Mutating a nanobody against a Diabrotica C-type lectin domain

The target was a C-type lectin domain-containing protein from Diabrotica, possibly just one domain of it: MCFKFVRVFILVNAFLSNYVNAQNLDQFGDPQYQPSLHLITNGNKSYYIGDIFQGNFFRSEQFCRQHGMNLVSISSSEENDFLKTVIVKQGKKSGDESDEFWTSGTKLPDSHKWIWFTTGRTIPYFNWLKGQPDSNKDYQCIQAKITNDVLQWSNKDCWEEYHFICETTRAVLEGTAINNDYSHLINARY

The starting nanobody, numbered sequentially like the target: QVQLQESGGGLVQAGGSLRLSCTVSGRIYDGHMIGWFRQAAGKGREFVAAMIWYPGRTYHTDSVKGRFTISKDSAKNTMYLQMNSLKPEDTAVYYCAHARRARSELLEKWFANWGQGTQVTVSS

In silico complex, binder last:
Amino acid sequence: MCFKFVRVFILVNAFLSNYVNAQNLDQFGDPQYQPSLHLITNGNKSYYIGDIFQGNFFRSEQFCRQHGMNLVSISSSEENDFLKTVIVKQGKKSGDESDEFWTSGTKLPDSHKWIWFTTGRTIPYFNWLKGQPDSNKDYQCIQAKITNDVLQWSNKDCWEEYHFICETTRAVLEGTAINNDYSHLINARY
Amino acid sequence: QVQLQESGGGLVQAGGSLRLSCTVSGRIYDGHMIGWFRQAAGKGREFVAAMIWYPGRTYHTDSVKGRFTISKDSAKNTMYLQMNSLKPEDTAVYYCAHARRARSELLEKWFANWGQGTQVTVSS
């Protein structure tokens, strides 16, 4: 049986021991649905590179939350560099204009402080592209793009449409009793 | 594909007002943009104003900010450009254009579908 690590990881320890053995019975049987995301894990976080569709900041966050995740927060240069490597590896589409991704960075709550929406905390580390942030008051969300082999940030209008990056933590996954592919269908607390 | 038709152009005295309409046939998705560009005689086409169809967020070039207002009537699938305090330098052919991606960098190359244009002439 071949299972995507993503589903097993989301179902966290008690569920992880039940590695889903899908290959045995579906090779000649009913069509199998595979409602899972491909995650990349580093330390306490797992990431999803959302290249299925381009959405505004709000639709991108909605997608992440429907899958038990949030738009990414980038808390260190080490994390920023890791994400660059993930984007390169997952972005087989690097032959196009460089892909652009929403993060959870925003100043929408008060138009002054940059916060990670995911953590609710003021952003202490920045990796702005040269000339950023733009002074346009309507550009209140943080987008990331690889420029000169570095993942660099720009502020953009939150209604612009980009790809996006989701994150979740092992502690959040392990602590969620209903955290699986279908938890978004039950996200009644929101 | 969407098709675009401008109307409302004409001759107006400086300081006057004019309202352009852009009627869109076909489906406009929420993240699509509809915008106005203009081209004065002997010049390149330049951005004037644009809107992300939903939620109706608008952008204007600096030279028209405060004088021109872009709006829509979703029931009629129509976008408007209200032009007030017109100046002779606003004289141009005005084009309606459509883009499938919402971007605040409002370059001509992002707009795939174009109307035929409507002449606006502002006399001094």

All structures and changes in binding described here were computed, not measured.

The first mutant combined I52N and F111V, and its modelled interaction was much weaker. The nanobody's Ile52, in CDR2, had rested against the target's Trp159, while Phe111 in CDR3 had no stable contact. No reliable pose emerged. Polar asparagine may be a poor partner for a tryptophan ring, though shrinking Phe111 could also have disturbed the nanobody itself.

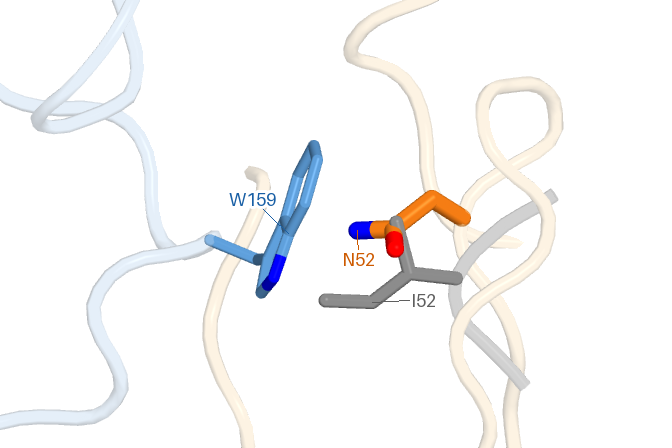
I52N beside the target's Trp159, with the old side chain gray, the new one orange and target residues blue. Throughout, dashed lines are the polar contacts of just the one model drawn; the text follows the consensus of the predictions, so the two can differ.

I52V with Y54R was predicted to be very harmful, leaving the binding mode unresolved. Both CDR2 residues had leaned on the target's Trp159. Valine is shorter than isoleucine and arginine trades a ring for a flexible, charged chain, so either could have loosened that packing.

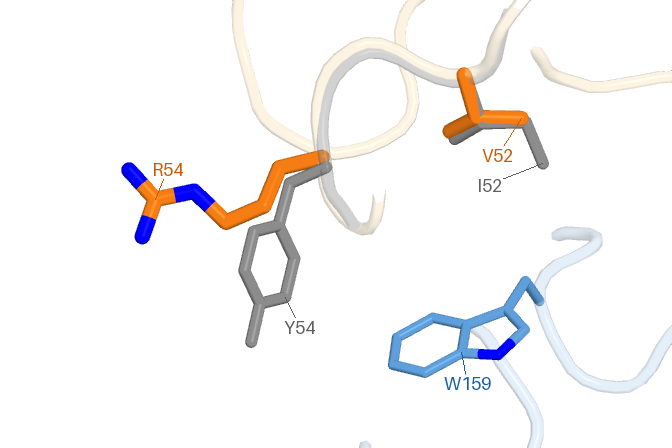
I52V and Y54R near the target's Trp159, overlaid on the earlier pose.

With G31D and A102N, the modelled interaction weakened sharply and no convincing pose remained. Gly31 in CDR1 had grazed the target's Glu161, and Ala102 in CDR3 had nestled against it, bonded backbone to backbone. Aspartate might repel that glutamate, and asparagine might crowd it.

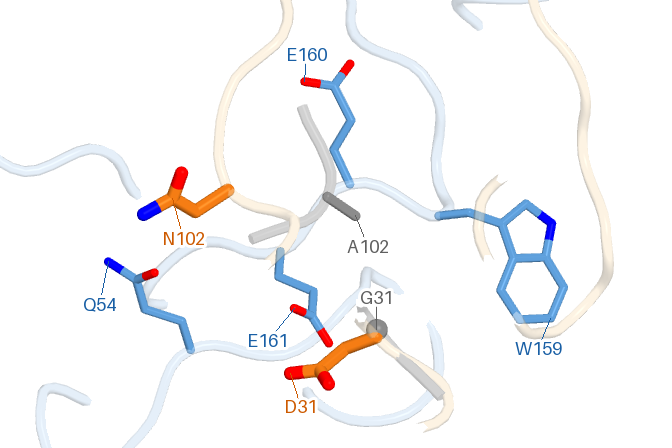
G31D and A102N on the earlier pose, with the target's Gln54, Trp159, Glu160 and Glu161.

Pairing R57E with A102Y was predicted to do great harm. Arg57 in CDR2 had formed salt bridges with the target's Asp138 and Asp157 and lain against Trp159. The mutant could not be placed reliably, plausibly because it brought a negative charge to those aspartates, a bulky ring to Ala102's spot beside Glu161, or both.

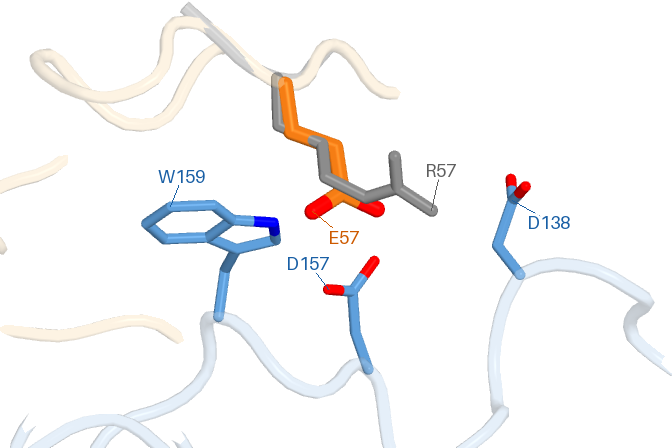
R57E on the earlier pose, with the target's Asp138, Asp157 and Trp159.

R100P and L107R, both in CDR3, were predicted to be helpful, and this mutant became the template. Proline only brushed the target's Glu161, as arginine had, and position 107 had no lasting contact before or after. The pose shifted, but these contacts do not explain the gain. Proline may have stiffened the loop, or the relocated positive charge may have suited the acidic site.

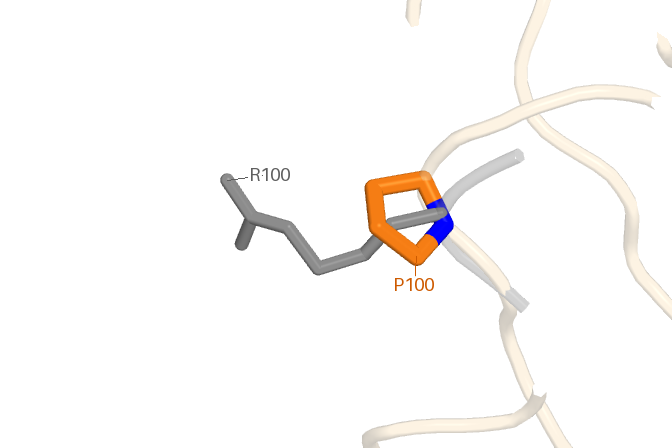
R100P, with no target residue close enough to draw.

Next came Y59F and R103K, which weakened the modelled interaction. Without its hydroxyl, CDR2 residue 59 merely touched the target's Asp157 instead of hydrogen bonding to it. In CDR3, Lys103 kept arginine's hydrogen bonds to the target's Gln54 and Glu161 backbone, but lost the salt bridge to Glu100 and the packing on Tyr162. The nanobody's Arg101 also lost its bond to Gln54, and Ser104 let go of Tyr139. Even these conservative swaps cost polar contacts.

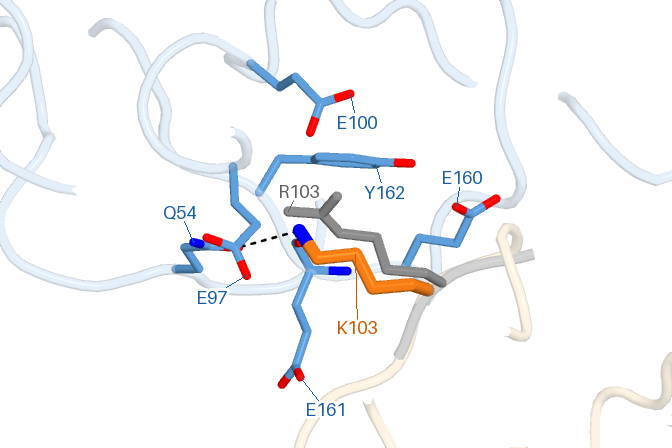
R103K with the target's Gln54, Glu97, Glu100, Glu160, Glu161 and Tyr162.

Y29E, Y59R and R103S together strengthened the modelled interaction and were carried into the template. Position 29 in CDR1 stayed out of steady contact. Arg59 exchanged tyrosine's hydrogen bond to the target's Asp157 for a salt bridge to Glu160, while little Ser103 gave up arginine's bonds and only skimmed Glu160 and Tyr162.

The pose moved too. The nanobody's Arg101 gained a hydrogen bond to the target's Glu161 backbone as Ala102 lost its hold on that residue, and Ser104 switched from the target's Tyr139 to Lys156. The new charge pair may have helped, but no mutation was tested alone.

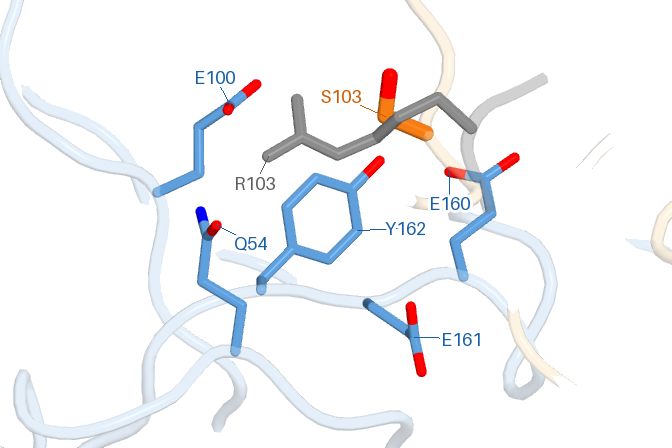
R103S with the target's Gln54, Glu100, Glu160, Glu161 and Tyr162.

For Y54A plus R57E, the prediction was severe harm, with no dependable pose. Alanine removed the ring that had met the target's Trp159. Glutamate reversed the charge facing Asp138 and Asp157, where Arg57 had by now also bonded to the Asp138 backbone. Either loss could have undermined CDR2's grip.

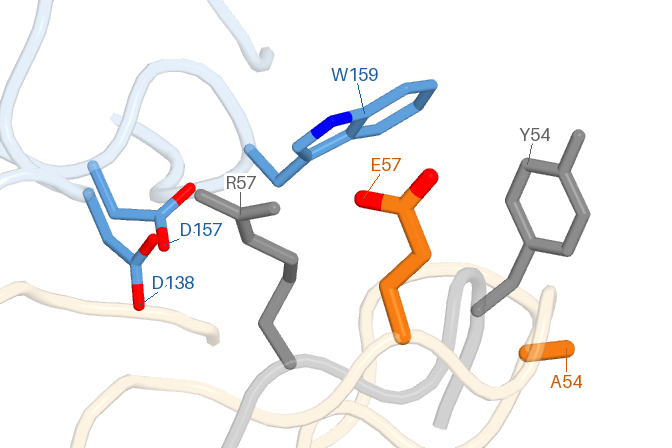
Y54A and R57E on the template's pose, with the target's Asp138, Asp157 and Trp159.

The modelled interaction of the G31I, R101H and S104A mutant was weaker. Shorter His101 lost arginine's hydrogen bonds to the target's Gln54 and Glu161 backbone. Ala104 had no hydroxyl to offer Lys156 and also lost the backbone bond to Glu160. Ile31 made no stable contact. Elsewhere, the nanobody's His32 and Ala102 backbone gained bonds to Glu161, and Ile52 met Glu160, apparently without making up for the CDR3 losses.

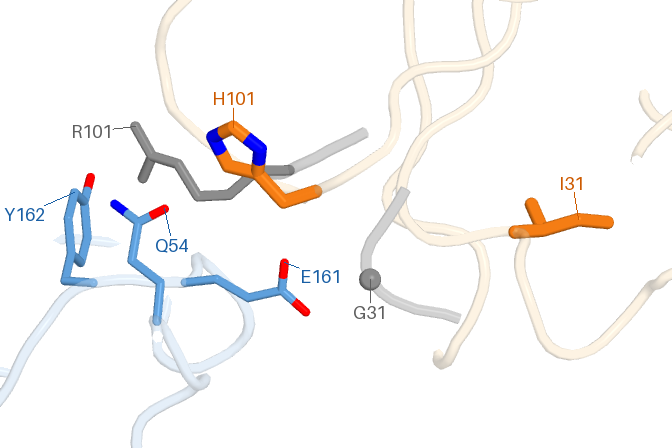
R101H and G31I with the target's Gln54, Glu161 and Tyr162.

R57N and S104I left the modelled interaction far weaker and the pose uncertain. Neutral asparagine could not reproduce Arg57's salt bridges to the target's Asp138 and Asp157, and isoleucine put a branched hydrocarbon where serine had bonded to Lys156. Both probably suited these charged partners poorly.

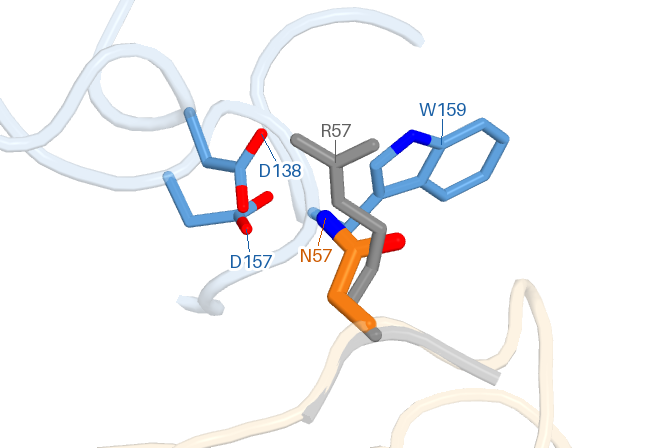
R57N on the template's pose, with the target's Asp138, Asp157 and Trp159.

Combining Y54R with R101F was predicted to be highly harmful, and no credible pose was found. The tyrosine against the target's Trp159 was gone again, and phenylalanine's side chain could not donate the hydrogen bonds Arg101 had made to Gln54 and the Glu161 backbone.

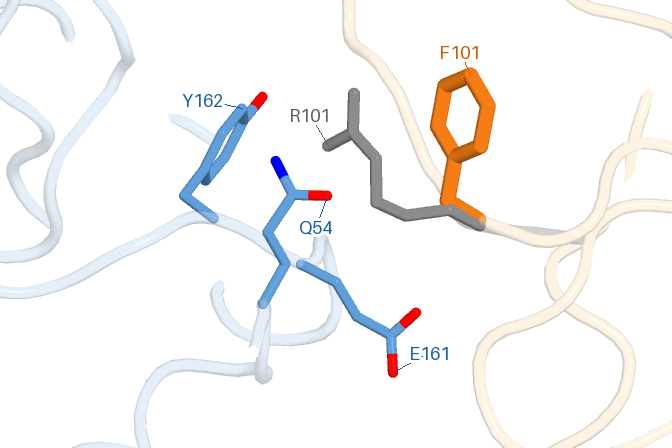
R101F on the template's pose, with the target's Gln54, Glu161 and Tyr162.

Y54R was also tried with R59T, and the modelled interaction became much weaker, without a settled pose. Short, neutral threonine could not replace the salt bridge to the target's Glu160. Still, Y54R had now fared badly with every partner mutation, which suggests that extra positive charge was no substitute for a ring beside Trp159.

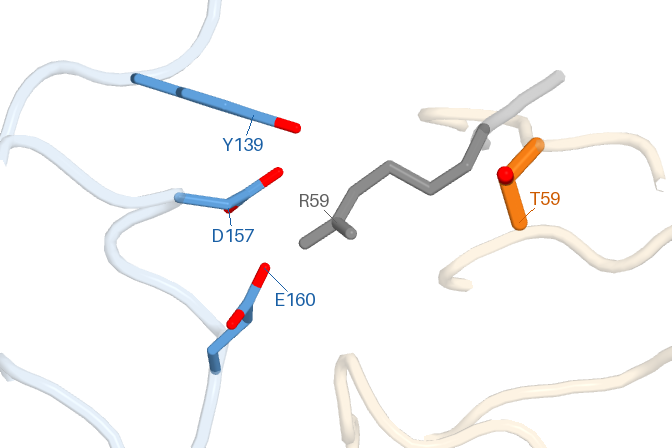
R59T with the target's Tyr139, Asp157 and Glu160.

G31I and W110D made the modelled interaction stronger, and the template took on both. Neither Ile31 nor CDR3's Asp110 held a steady contact, and neither had Trp110. However, the nanobody's His32 and Ala102 backbone gained hydrogen bonds to the target's Glu161, and Ile52 packed against Glu160, while Arg101 lost its bond to Gln54. The same gains had accompanied G31I before, hinting that it repositioned its neighbours, although W110D may share the credit.

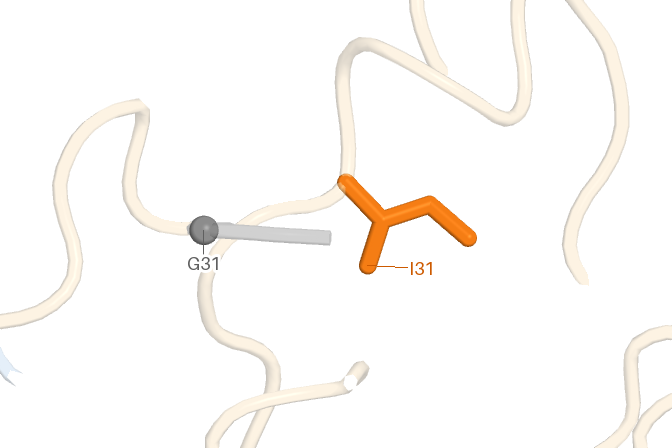
G31I, with the previous nanobody overlaid on the new pose and no target residue close enough to draw.

The trio Y54H, R59L and S103N was predicted to be very harmful. His54 still lay against the target's Trp159, and Asn103 skimmed Glu160 and Tyr162 as serine had. Leu59, though, lost the salt bridges that arginine had by then made to Asp157 and Glu160, the most visible likely cause. The nanobody's Glu105 took over from Ser104 as partner to the target's Lys156, and Arg101 stopped packing on Glu161.

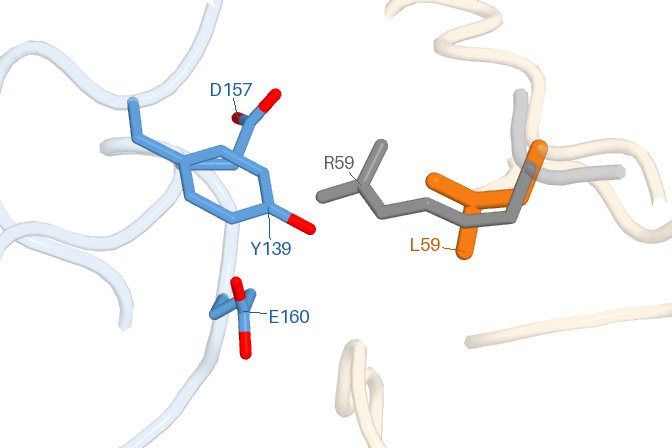
R59L with the target's Tyr139, Asp157 and Glu160.

With R101K and S103R, the modelled interaction got weaker. Restored Arg103 recovered its contacts with the target's Gln54, Glu100, Glu161 backbone and Tyr162. Lys101 stayed against Gln54 but lost both packing and hydrogen bonding at Glu161. Arginine at 101 may therefore have mattered more than at 103, and a longer list of contacts did not ensure a better prediction.

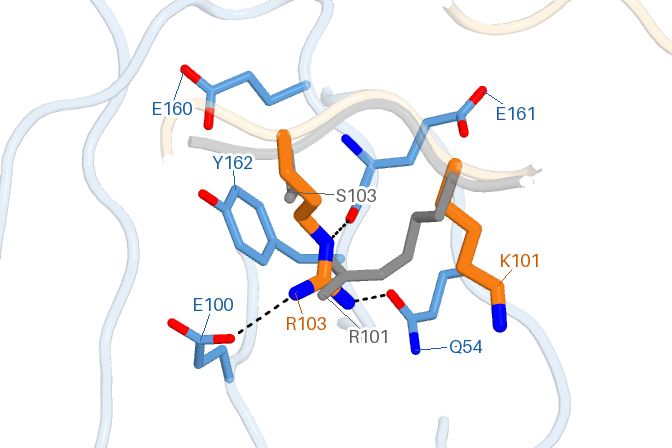
R101K and S103R with the target's Gln54, Glu100, Glu160, Glu161 and Tyr162.

The best design carried Y29E, G31I, Y59R, R100P, R103S, L107R and W110D. It was predicted to bind far better than the starting nanobody, with moderate confidence in its interface: QVQLQESGGGLVQAGGSLRLSCTVSGRIEDIHMIGWFRQAAGKGREFVAAMIWYPGRTRHTDSVKGRFTISKDSAKNTMYLQMNSLKPEDTAVYYCAHAPRASSELREKDFANWGQGTQVTVSS

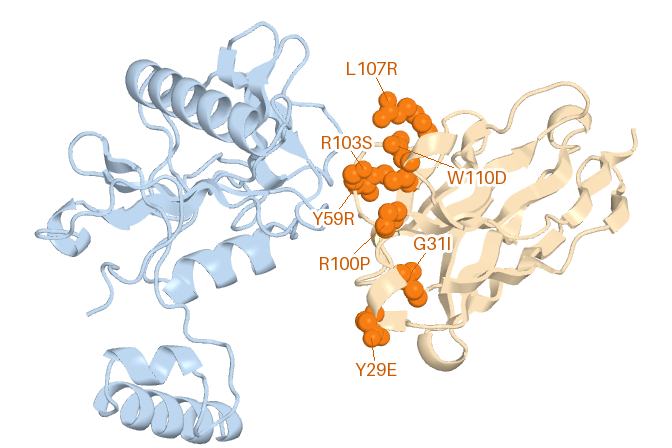
The final complex, with the target pale blue, the nanobody pale orange and its mutated side chains as orange spheres.

Overall, the predictions favored a nanobody that surrounds the target's Trp159 with nonpolar and aromatic side chains, here Ile52, Tyr54 and Pro55, and meets the nearby acids with long, positive ones: Arg57 for Asp138 and Asp157, and Arg59 for Asp157 and Glu160. Around the target's Glu161 they favored hydrogen bonds from His32, Arg101 and the backbone of a small Ala102. Ser104 supplied a hydroxyl for the target's Lys156 and a backbone bond to Glu160, while position 103 could be small.

The predictions argued against acidic or neutral replacements for Arg57, short or greasy replacements for Arg59, larger residues at 102, and giving up Ile52, Tyr54, Arg101 or Ser104. Because every mutant combined mutations, these preferences remain inferences about individual positions.